Mutating an antibody Fv against a DUF2922 protein

The target was a DUF2922 domain-containing protein from Bacillaceae.

Target sequence: MEKTVELQFLDELGKTVRISISEPKDQLTEAEIFTVMDSILTADVFFGSGGRLVAKKGARIVEKNTVDYEAS

Starting Fv, with each chain numbered sequentially: VH: QVQLQQPGAELVKPGTSMKLSCKASGYTFGLYLFHWVKQRPGQGLEWIGMILHENGNTKYNENFKSKATLTVDKSSSTAYMQFSSLTSEDSAVYYCVRTSLSDPYSPGAFKYWGQGTTLTVSS VL: DIVLTQSPASLAVSLGQRATISCRASESVNLTDIDFLHWYQQKPGQPPKLLIFRASNLQSGIPVRFSGSGSRTDFTLTINPVEADDVATYYCHQALRAPHTFGSGTKLEIK

Here is the predicted structure of the unmutated complex.
Amino acid sequence: MEKTVELQFLDELGKTVRISISEPKDQLTEAEIFTVMDSILTADVFFGSGGRLVAKKGARIVEKNTVDYEAS
Amino acid sequence: QVQLQQPGAELVKPGTSMKLSCKASGYTFGLYLFHWVKQRPGQGLEWIGMILHENGNTKYNENFKSKATLTVDKSSSTAYMQFSSLTSEDSAVYYCVRTSLSDPYSPGAFKYWGQGTTLTVSS
Amino acid sequence: DIVLTQSPASLAVSLGQRATISCRASESVNLTDIDFLHWYQQKPGQPPKLLIFRASNLQSGIPVRFSGSGSRTDFTLTINPVEADDVATYYCHQALRAPHTFGSGTKLEIK
Repeated sequence: MEKTVELQFLDELGKTVRISISEPKDQLTEAEIFTVMDSILTADVFFGSGGRLVAKKGARIVEKNTVDYEAS
Repeated sequence: QVQLQQPGAELVKPGTSMKLSCKASGYTFGLYLFHWVKQRPGQGLEWIGMILHENGNTKYNENFKSKATLTVDKSSSTAYMQFSSLTSEDSAVYYCVRTSLSDPYSPGAFKYWGQGTTLTVSS
Repeated sequence: DIVLTQSPASLAVSLGQRATISCRASESVNLTDIDFLHWYQQKPGQPPKLLIFRASNLQSGIPVRFSGSGSRTDFTLTINPVEADDVATYYCHQALRAPHTFGSGTKLEIK
């Protein structure tokens, strides 16, 4: 099972910018996720098509479960 | 365990260009910034700038924008700072620092420091 | 730029006593209830070592006799009780926005 955290930001034109990070085995709390997002905002080294990141929009945890079937 | 390797000392002539290196080793995850910090003998700390490992985007202290160019080699996890036209004012210890933007525990804090490169610019 | 004013520049304290170091920021370093203000110890010939992050959080491996307090613009590092190993220079650092800035340092000595 593979987990990622999709961080969602707004740029200067209000467009959504998504940044995904790998989650460690221990799940991050909501407060920890927003702390990471604040760090990304203050670094100011990301931008979308509408400019710099200016606000947090939200976050989601994405889990991927894969089942492989082999023909031989 | 994150480790940052820097050359211990460099001796160069005024007017030359040179590139300082900072190689990160150990298992690492997430979004990383490499920062560079200058410290003249007996003086405080000056932040030069930072570079995001993932995409090479930079932020500079305006005081260093004409002096230093930051780059990163993703495949070797090595950050570089290149000086233009060195003077005796550039003689100092230069530290590299790595921070993780995805670490919620100590955000923005300079946890991992290289041992520093002592740069001497002498004719 | 956010200017950090550190006081005093030097401080002599007897073993076992309390040392108090002040850092004042020219602008608030707070974002969403997080103060992006950190404290470092530096001994000669060594890189700085992180002591306190986000104003008041003790870094792993740092003795509990180090503590940080304050918010927004006014911050304090306290060493209590002072031990011989604490002879060093101490710096505050703001990471709220570029350029990152440091206080000018406080040199702690044992009298």

All structures and binding effects described here were computed, and would have to be confirmed by experiment.

The first mutant changed heavy Leu52 to Ile, and predicted affinity fell. Both side chains, in CDR-H2, lay against Val45 and Phe46 in a target loop, so the contacts alone did not explain the loss. Isoleucine branches closer to the backbone than leucine, and that shape may have fitted less comfortably. The starting design remained the parent, the best design so far and the basis for the next mutant.

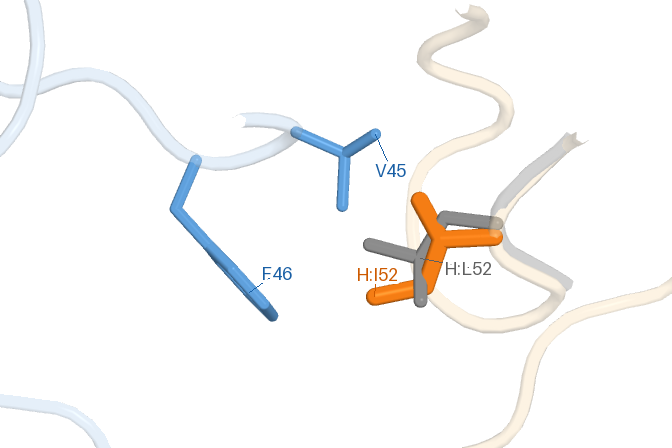
Heavy Leu52 to Ile beside target Val45 and Phe46, with the old side chain gray, the new one orange and target residues blue. The close-ups each come from a single predicted structure, whose polar contacts are dashed; the text follows the consensus of the predictions, so the two can differ.

Heavy Leu101 to His, together with light Arg97 to Ala, lowered predicted affinity sharply. In the parent, Leu101 of CDR-H3 rested on target Ser39, Ile40, Ala43 and Phe46, whereas light Arg97 only grazed target Thr42. The mutant could not be placed on the target with confidence. A polar ring on a largely hydrophobic patch was a plausible cause, although the two mutations were not separated.

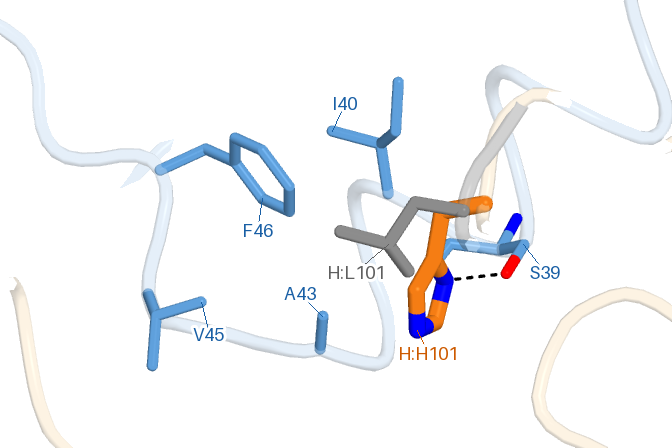
Heavy Leu101 to His, with target Ser39, Ile40, Ala43, Val45 and Phe46.

When heavy Leu31 and heavy Lys59 were both changed to Phe, predicted affinity fell. Phe31, in CDR-H1, kept contact with target Phe46 but exchanged target Ile21 for Ile19. Phe59 still lay against target Asp44, yet could not form the salt bridge that lysine had made there. Losing that charge pair may have outweighed both the relief of repulsion from target Arg52 and the new light-chain contacts with target Asp38 and Lys56.

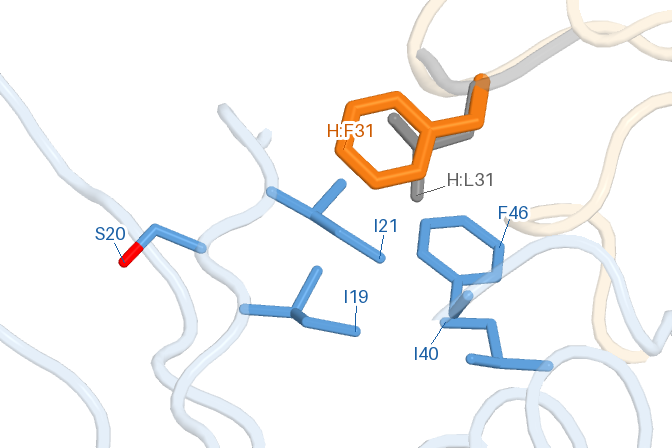
Heavy Leu31 to Phe, with target Ile19, Ser20, Ile21, Ile40 and Phe46.

The next mutant combined heavy Leu52 to Ala with light Phe36 to Leu. Predicted affinity rose, and it became the parent. Ala52 kept contact with target Val45 but gave up Phe46, while light position 36 went from brushing target Thr42 to making no stable contact. Elsewhere, heavy Asn55 gained a hydrogen bond to the backbone of target Val45, and heavy Phe29 reached target Ser22. A smaller residue at heavy 52 may have let CDR-H2 settle against the target loop, but the light mutation could also have contributed.

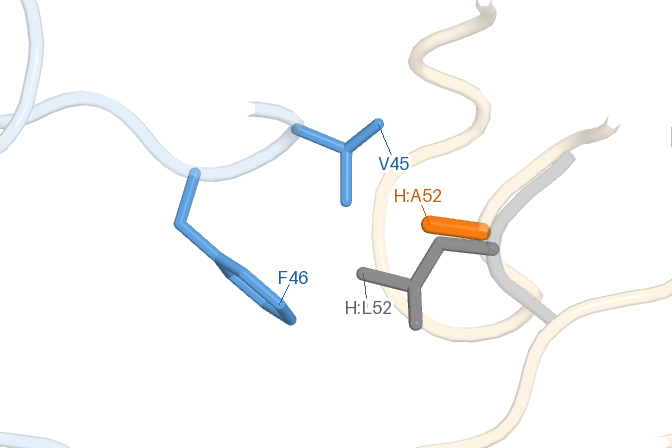
Heavy Leu52 to Ala beside target Val45 and Phe46.

Changing light Leu36 to Arg raised predicted affinity again. Where leucine had no lasting partner, the longer arginine reached from CDR-L1 to form a hydrogen bond with Ser39 on the target helix. A positive side chain may also have suited the neighborhood of target Asp38. Although heavy Phe29 lost its contact with target Ser22, this mutant was carried forward.

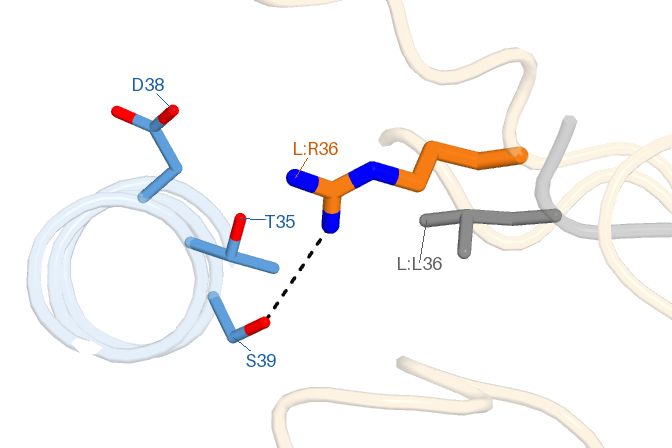
Light Leu36 to Arg, with target Thr35, Asp38 and Ser39.

Light Arg36 to Tyr, paired with light Ala98 to Ile, left predicted affinity about level. Tyr36 lacked the bond to target Ser39 and only skimmed Thr35 and Asp38. Ile98 came within glancing reach of target Thr42 and Ala43, where alanine had made no steady contact, and heavy Lys59 gained a hydrogen bond to the backbone of target Asp44. Gains and losses may have cancelled. The parent was kept.

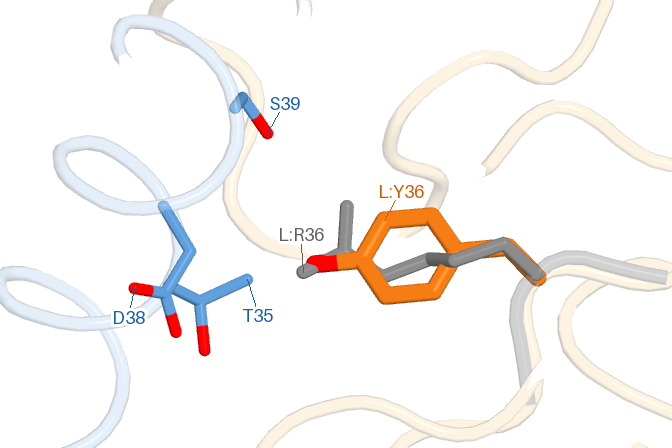
Light Arg36 to Tyr, with target Thr35, Asp38 and Ser39.

Predicted affinity fell with heavy Tyr105 to Asn and light Leu31 to Tyr. The ring of heavy Tyr105 had lain against target Glu32, which the smaller asparagine hardly reached. Light Tyr31 kept leucine's contact with target Asp38 and added Thr42, while heavy Pro104 gained target Leu28. The added contacts evidently did not compensate, though either mutation could have caused the loss.

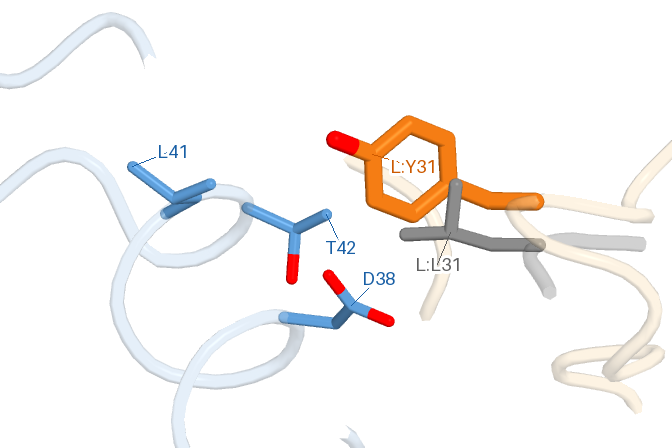
Light Leu31 to Tyr, with target Asp38, Leu41 and Thr42.

With heavy Ser102 to Ala and light Thr32 to Ser, predicted affinity rose, giving a new parent. Neither position changed partners: heavy 102 still lay on Ile21 in a target strand, and light 32 still formed a hydrogen bond with target Asp38. Alanine removed a hydroxyl from beside a hydrophobic side chain, while serine kept the useful hydroxyl and shed a methyl group. Either change may have improved the fit. Heavy Phe29 also gained contact with target Pro24, and heavy Pro104 with target Leu28.

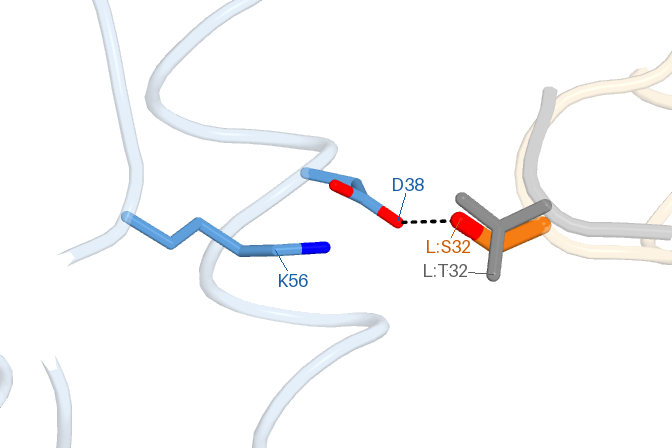
Light Thr32 to Ser, with target Asp38 and Lys56.

Light Leu31 to Tyr was then combined with light Leu96 to Gln, and predicted affinity dropped. Tyr31 again touched target Asp38 and Thr42. In CDR-L3, the backbone of Leu96 had formed a hydrogen bond with that same threonine, but Gln96 made only marginal contact. A side-chain mutation can disturb a backbone bond by shifting the loop, or the tyrosine may have crowded the site. Both mutants carrying light Tyr31 had lost ground, but neither tested it alone.

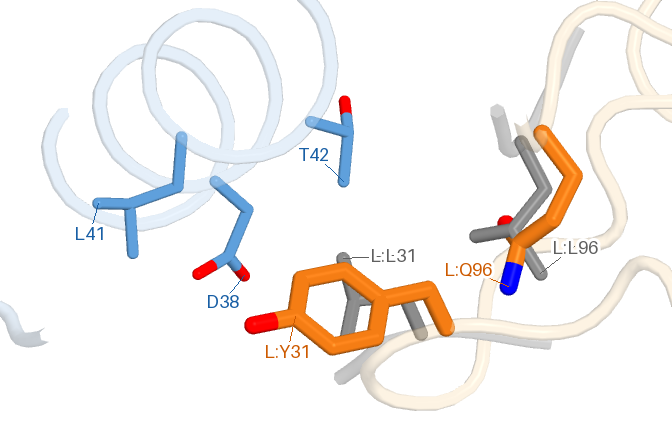
Light Leu31 to Tyr and light Leu96 to Gln, with target Asp38, Leu41 and Thr42.

On its own, heavy Pro104 to Ile reduced predicted affinity. Proline had nestled against target Leu28, Glu32 and Val36. Isoleucine kept Glu32 but traded the hydrophobic partners for target Lys25, and neighboring heavy Tyr105 lost its contact with Glu32. Proline restricts the backbone, so it probably helped hold CDR-H3 in a shape that matched this surface.

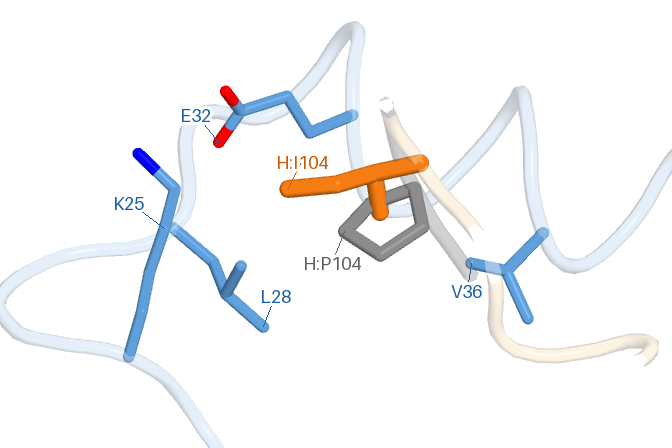
Heavy Pro104 to Ile, with target Lys25, Leu28, Glu32 and Val36.

A mutant carrying heavy Leu33 to Met and heavy Pro107 to Tyr also had lower predicted affinity. Met33 made fuller contact with target Val45, which leucine only brushed in this parent, and Tyr107 lay on target Thr35 as proline had. However, heavy Pro104 lost target Leu28, and light Ile34 lost target Thr35. One reading was that the bulky tyrosine displaced its neighbors, though the methionine could not be excluded.

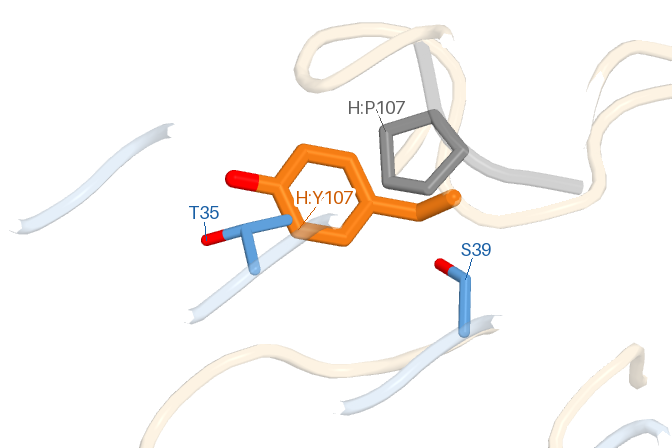
Heavy Pro107 to Tyr, with target Thr35 and Ser39.

Heavy Pro104 to Leu with light Leu96 to Tyr produced a large fall in predicted affinity. Leu104 retained all of proline's partners, but Tyr96 lost the backbone hydrogen bond to target Thr42. Heavy Phe29, Tyr105 and Pro107 lost their contacts with target Pro24, Glu32 and Thr35, respectively. A new salt bridge from light Arg36 to target Asp38 and extra packing by heavy Leu31 were not enough. Preserving contacts at one mutated position had not preserved the fit around it.

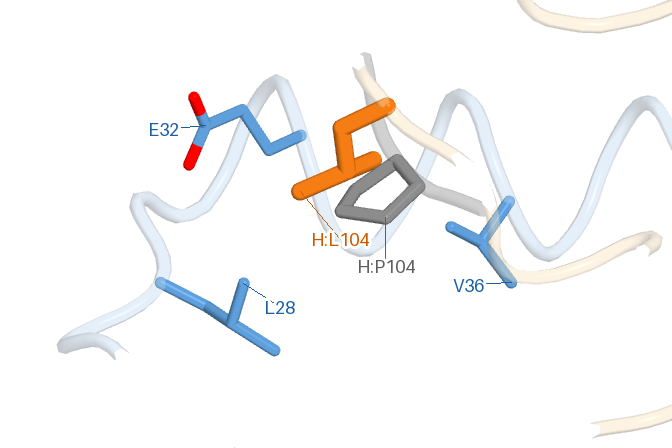
Heavy Pro104 to Leu, with target Leu28, Glu32 and Val36.

Predicted affinity fell when heavy Leu101 alone was changed to Gln. Glutamine formed hydrogen bonds with the side chain and backbone of target Ser39 and still touched Ala43 and Phe46, but it lost Ile40. Heavy Leu31 also shifted from target Ile21 to Phe46. Burying an amide means stripping away its water, and the new bonds probably did not repay that cost or replace leucine's packing. The histidine mutant was consistent with the same preference for a nonpolar residue.

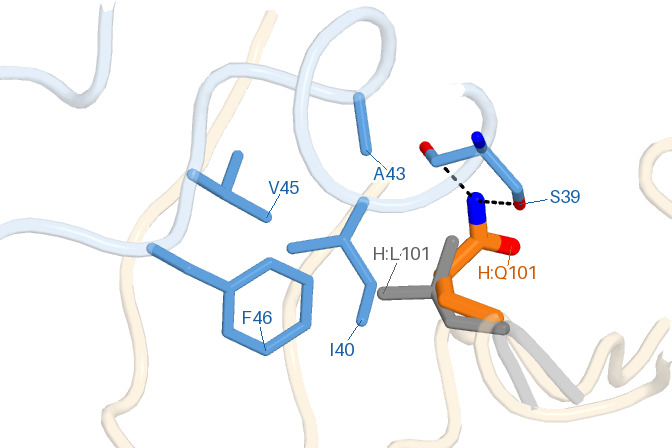
Heavy Leu101 to Gln, with target Ser39, Ile40, Ala43, Val45 and Phe46.

Changing heavy Asp103 to Pro and heavy Tyr105 to Asp cut predicted affinity steeply. Pro103 lay against target Leu28 and Val36, whereas aspartate had only grazed Val36. Asp105, however, made no stable contact, and its negative charge may have been repelled by target Glu32, on which tyrosine had rested. Heavy Pro104 lost Glu32 too, and heavy Leu101 lost target Ala43, suggesting that the pair of mutations had reshaped CDR-H3.

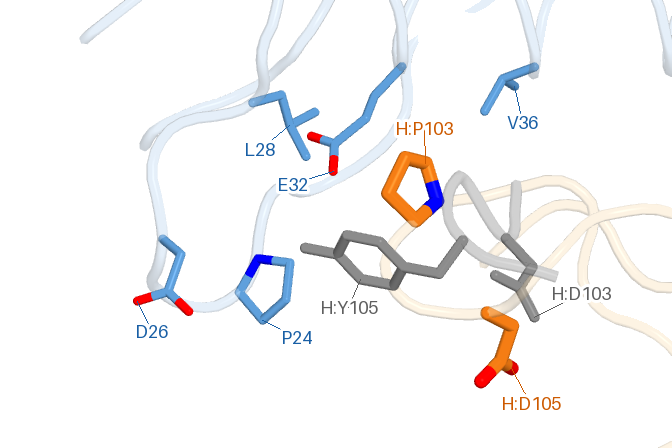
Heavy Asp103 to Pro and heavy Tyr105 to Asp, with target Pro24, Asp26, Leu28, Glu32 and Val36.

Heavy Leu33 to Arg, together with light Arg36 to His, brought a large drop in predicted affinity, and no reliable bound structure emerged. Both original residues had only slight contacts in this parent: Leu33 with target Ala43 and Val45, and Arg36 with target Thr35, Asp38 and Ser39. A long, charged side chain facing alanine and valine was a likely problem, but the histidine may have shared the responsibility.

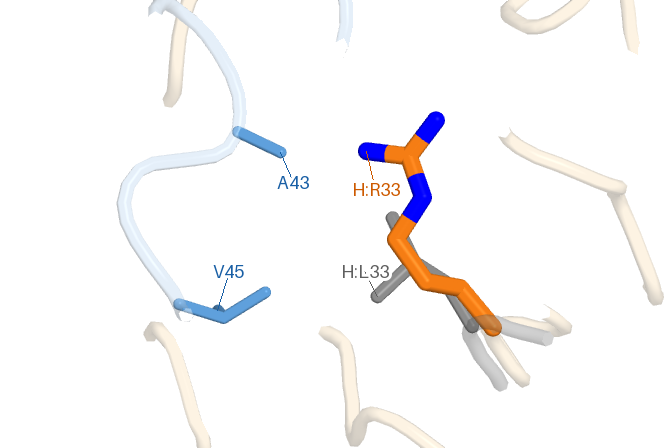
Heavy Leu33 to Arg beside target Ala43 and Val45.

The best design was therefore the parent carrying heavy Leu52 to Ala, heavy Ser102 to Ala, light Thr32 to Ser and light Phe36 to Arg, the last by way of Leu. Its predicted affinity was far above that of the starting Fv, and its interface was modelled with confidence.

Final Fv: VH: QVQLQQPGAELVKPGTSMKLSCKASGYTFGLYLFHWVKQRPGQGLEWIGMIAHENGNTKYNENFKSKATLTVDKSSSTAYMQFSSLTSEDSAVYYCVRTSLADPYSPGAFKYWGQGTTLTVSS VL: DIVLTQSPASLAVSLGQRATISCRASESVNLSDIDRLHWYQQKPGQPPKLLIFRASNLQSGIPVRFSGSGSRTDFTLTINPVEADDVATYYCHQALRAPHTFGSGTKLEIK

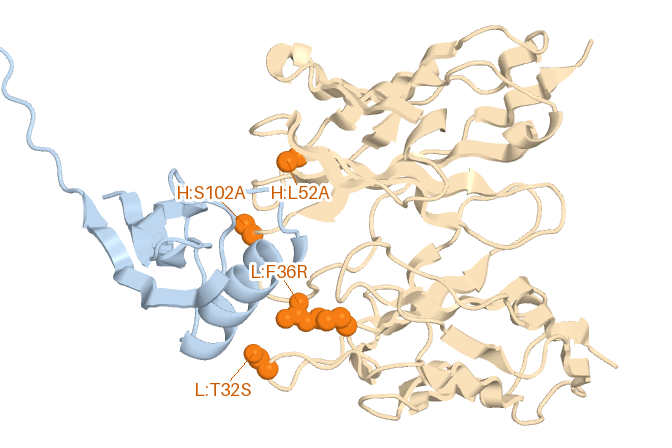
The final complex, with the target pale blue, the Fv pale orange and side chains that differ from the start as orange spheres.

Overall, the predictions favored a CDR-H3 with nonpolar Leu101 on target Ser39, Ile40, Ala43 and Phe46, rigid Pro104 on target Leu28, Glu32 and Val36, and Tyr105 against Glu32. Small residues at heavy 52 and 102, facing target Val45 and Ile21, belonged to improved mutants, although each arrived with a second mutation. The favored design met the target's Asp44 with the positive charge of heavy Lys59, and the backbone of its Val45 with the amides of heavy Asn55 and Asn57.

On the light chain, the predictions favored a small hydroxyl residue at 32 for target Asp38, and leucine at 31 and 96, with the backbone of Leu96 bonding to target Thr42. Arginine was preferred to leucine at light 36, although its bond to target Ser39 did not persist. The clearest changes to avoid were a polar residue at heavy 101, isoleucine at heavy 52 and replacement of heavy Pro104. Evidence from paired mutations also argued against arginine at heavy 33, an acid at heavy 105 and new aromatic rings at heavy 31, 59 and 107 or light 31 and 96, even where they added contacts.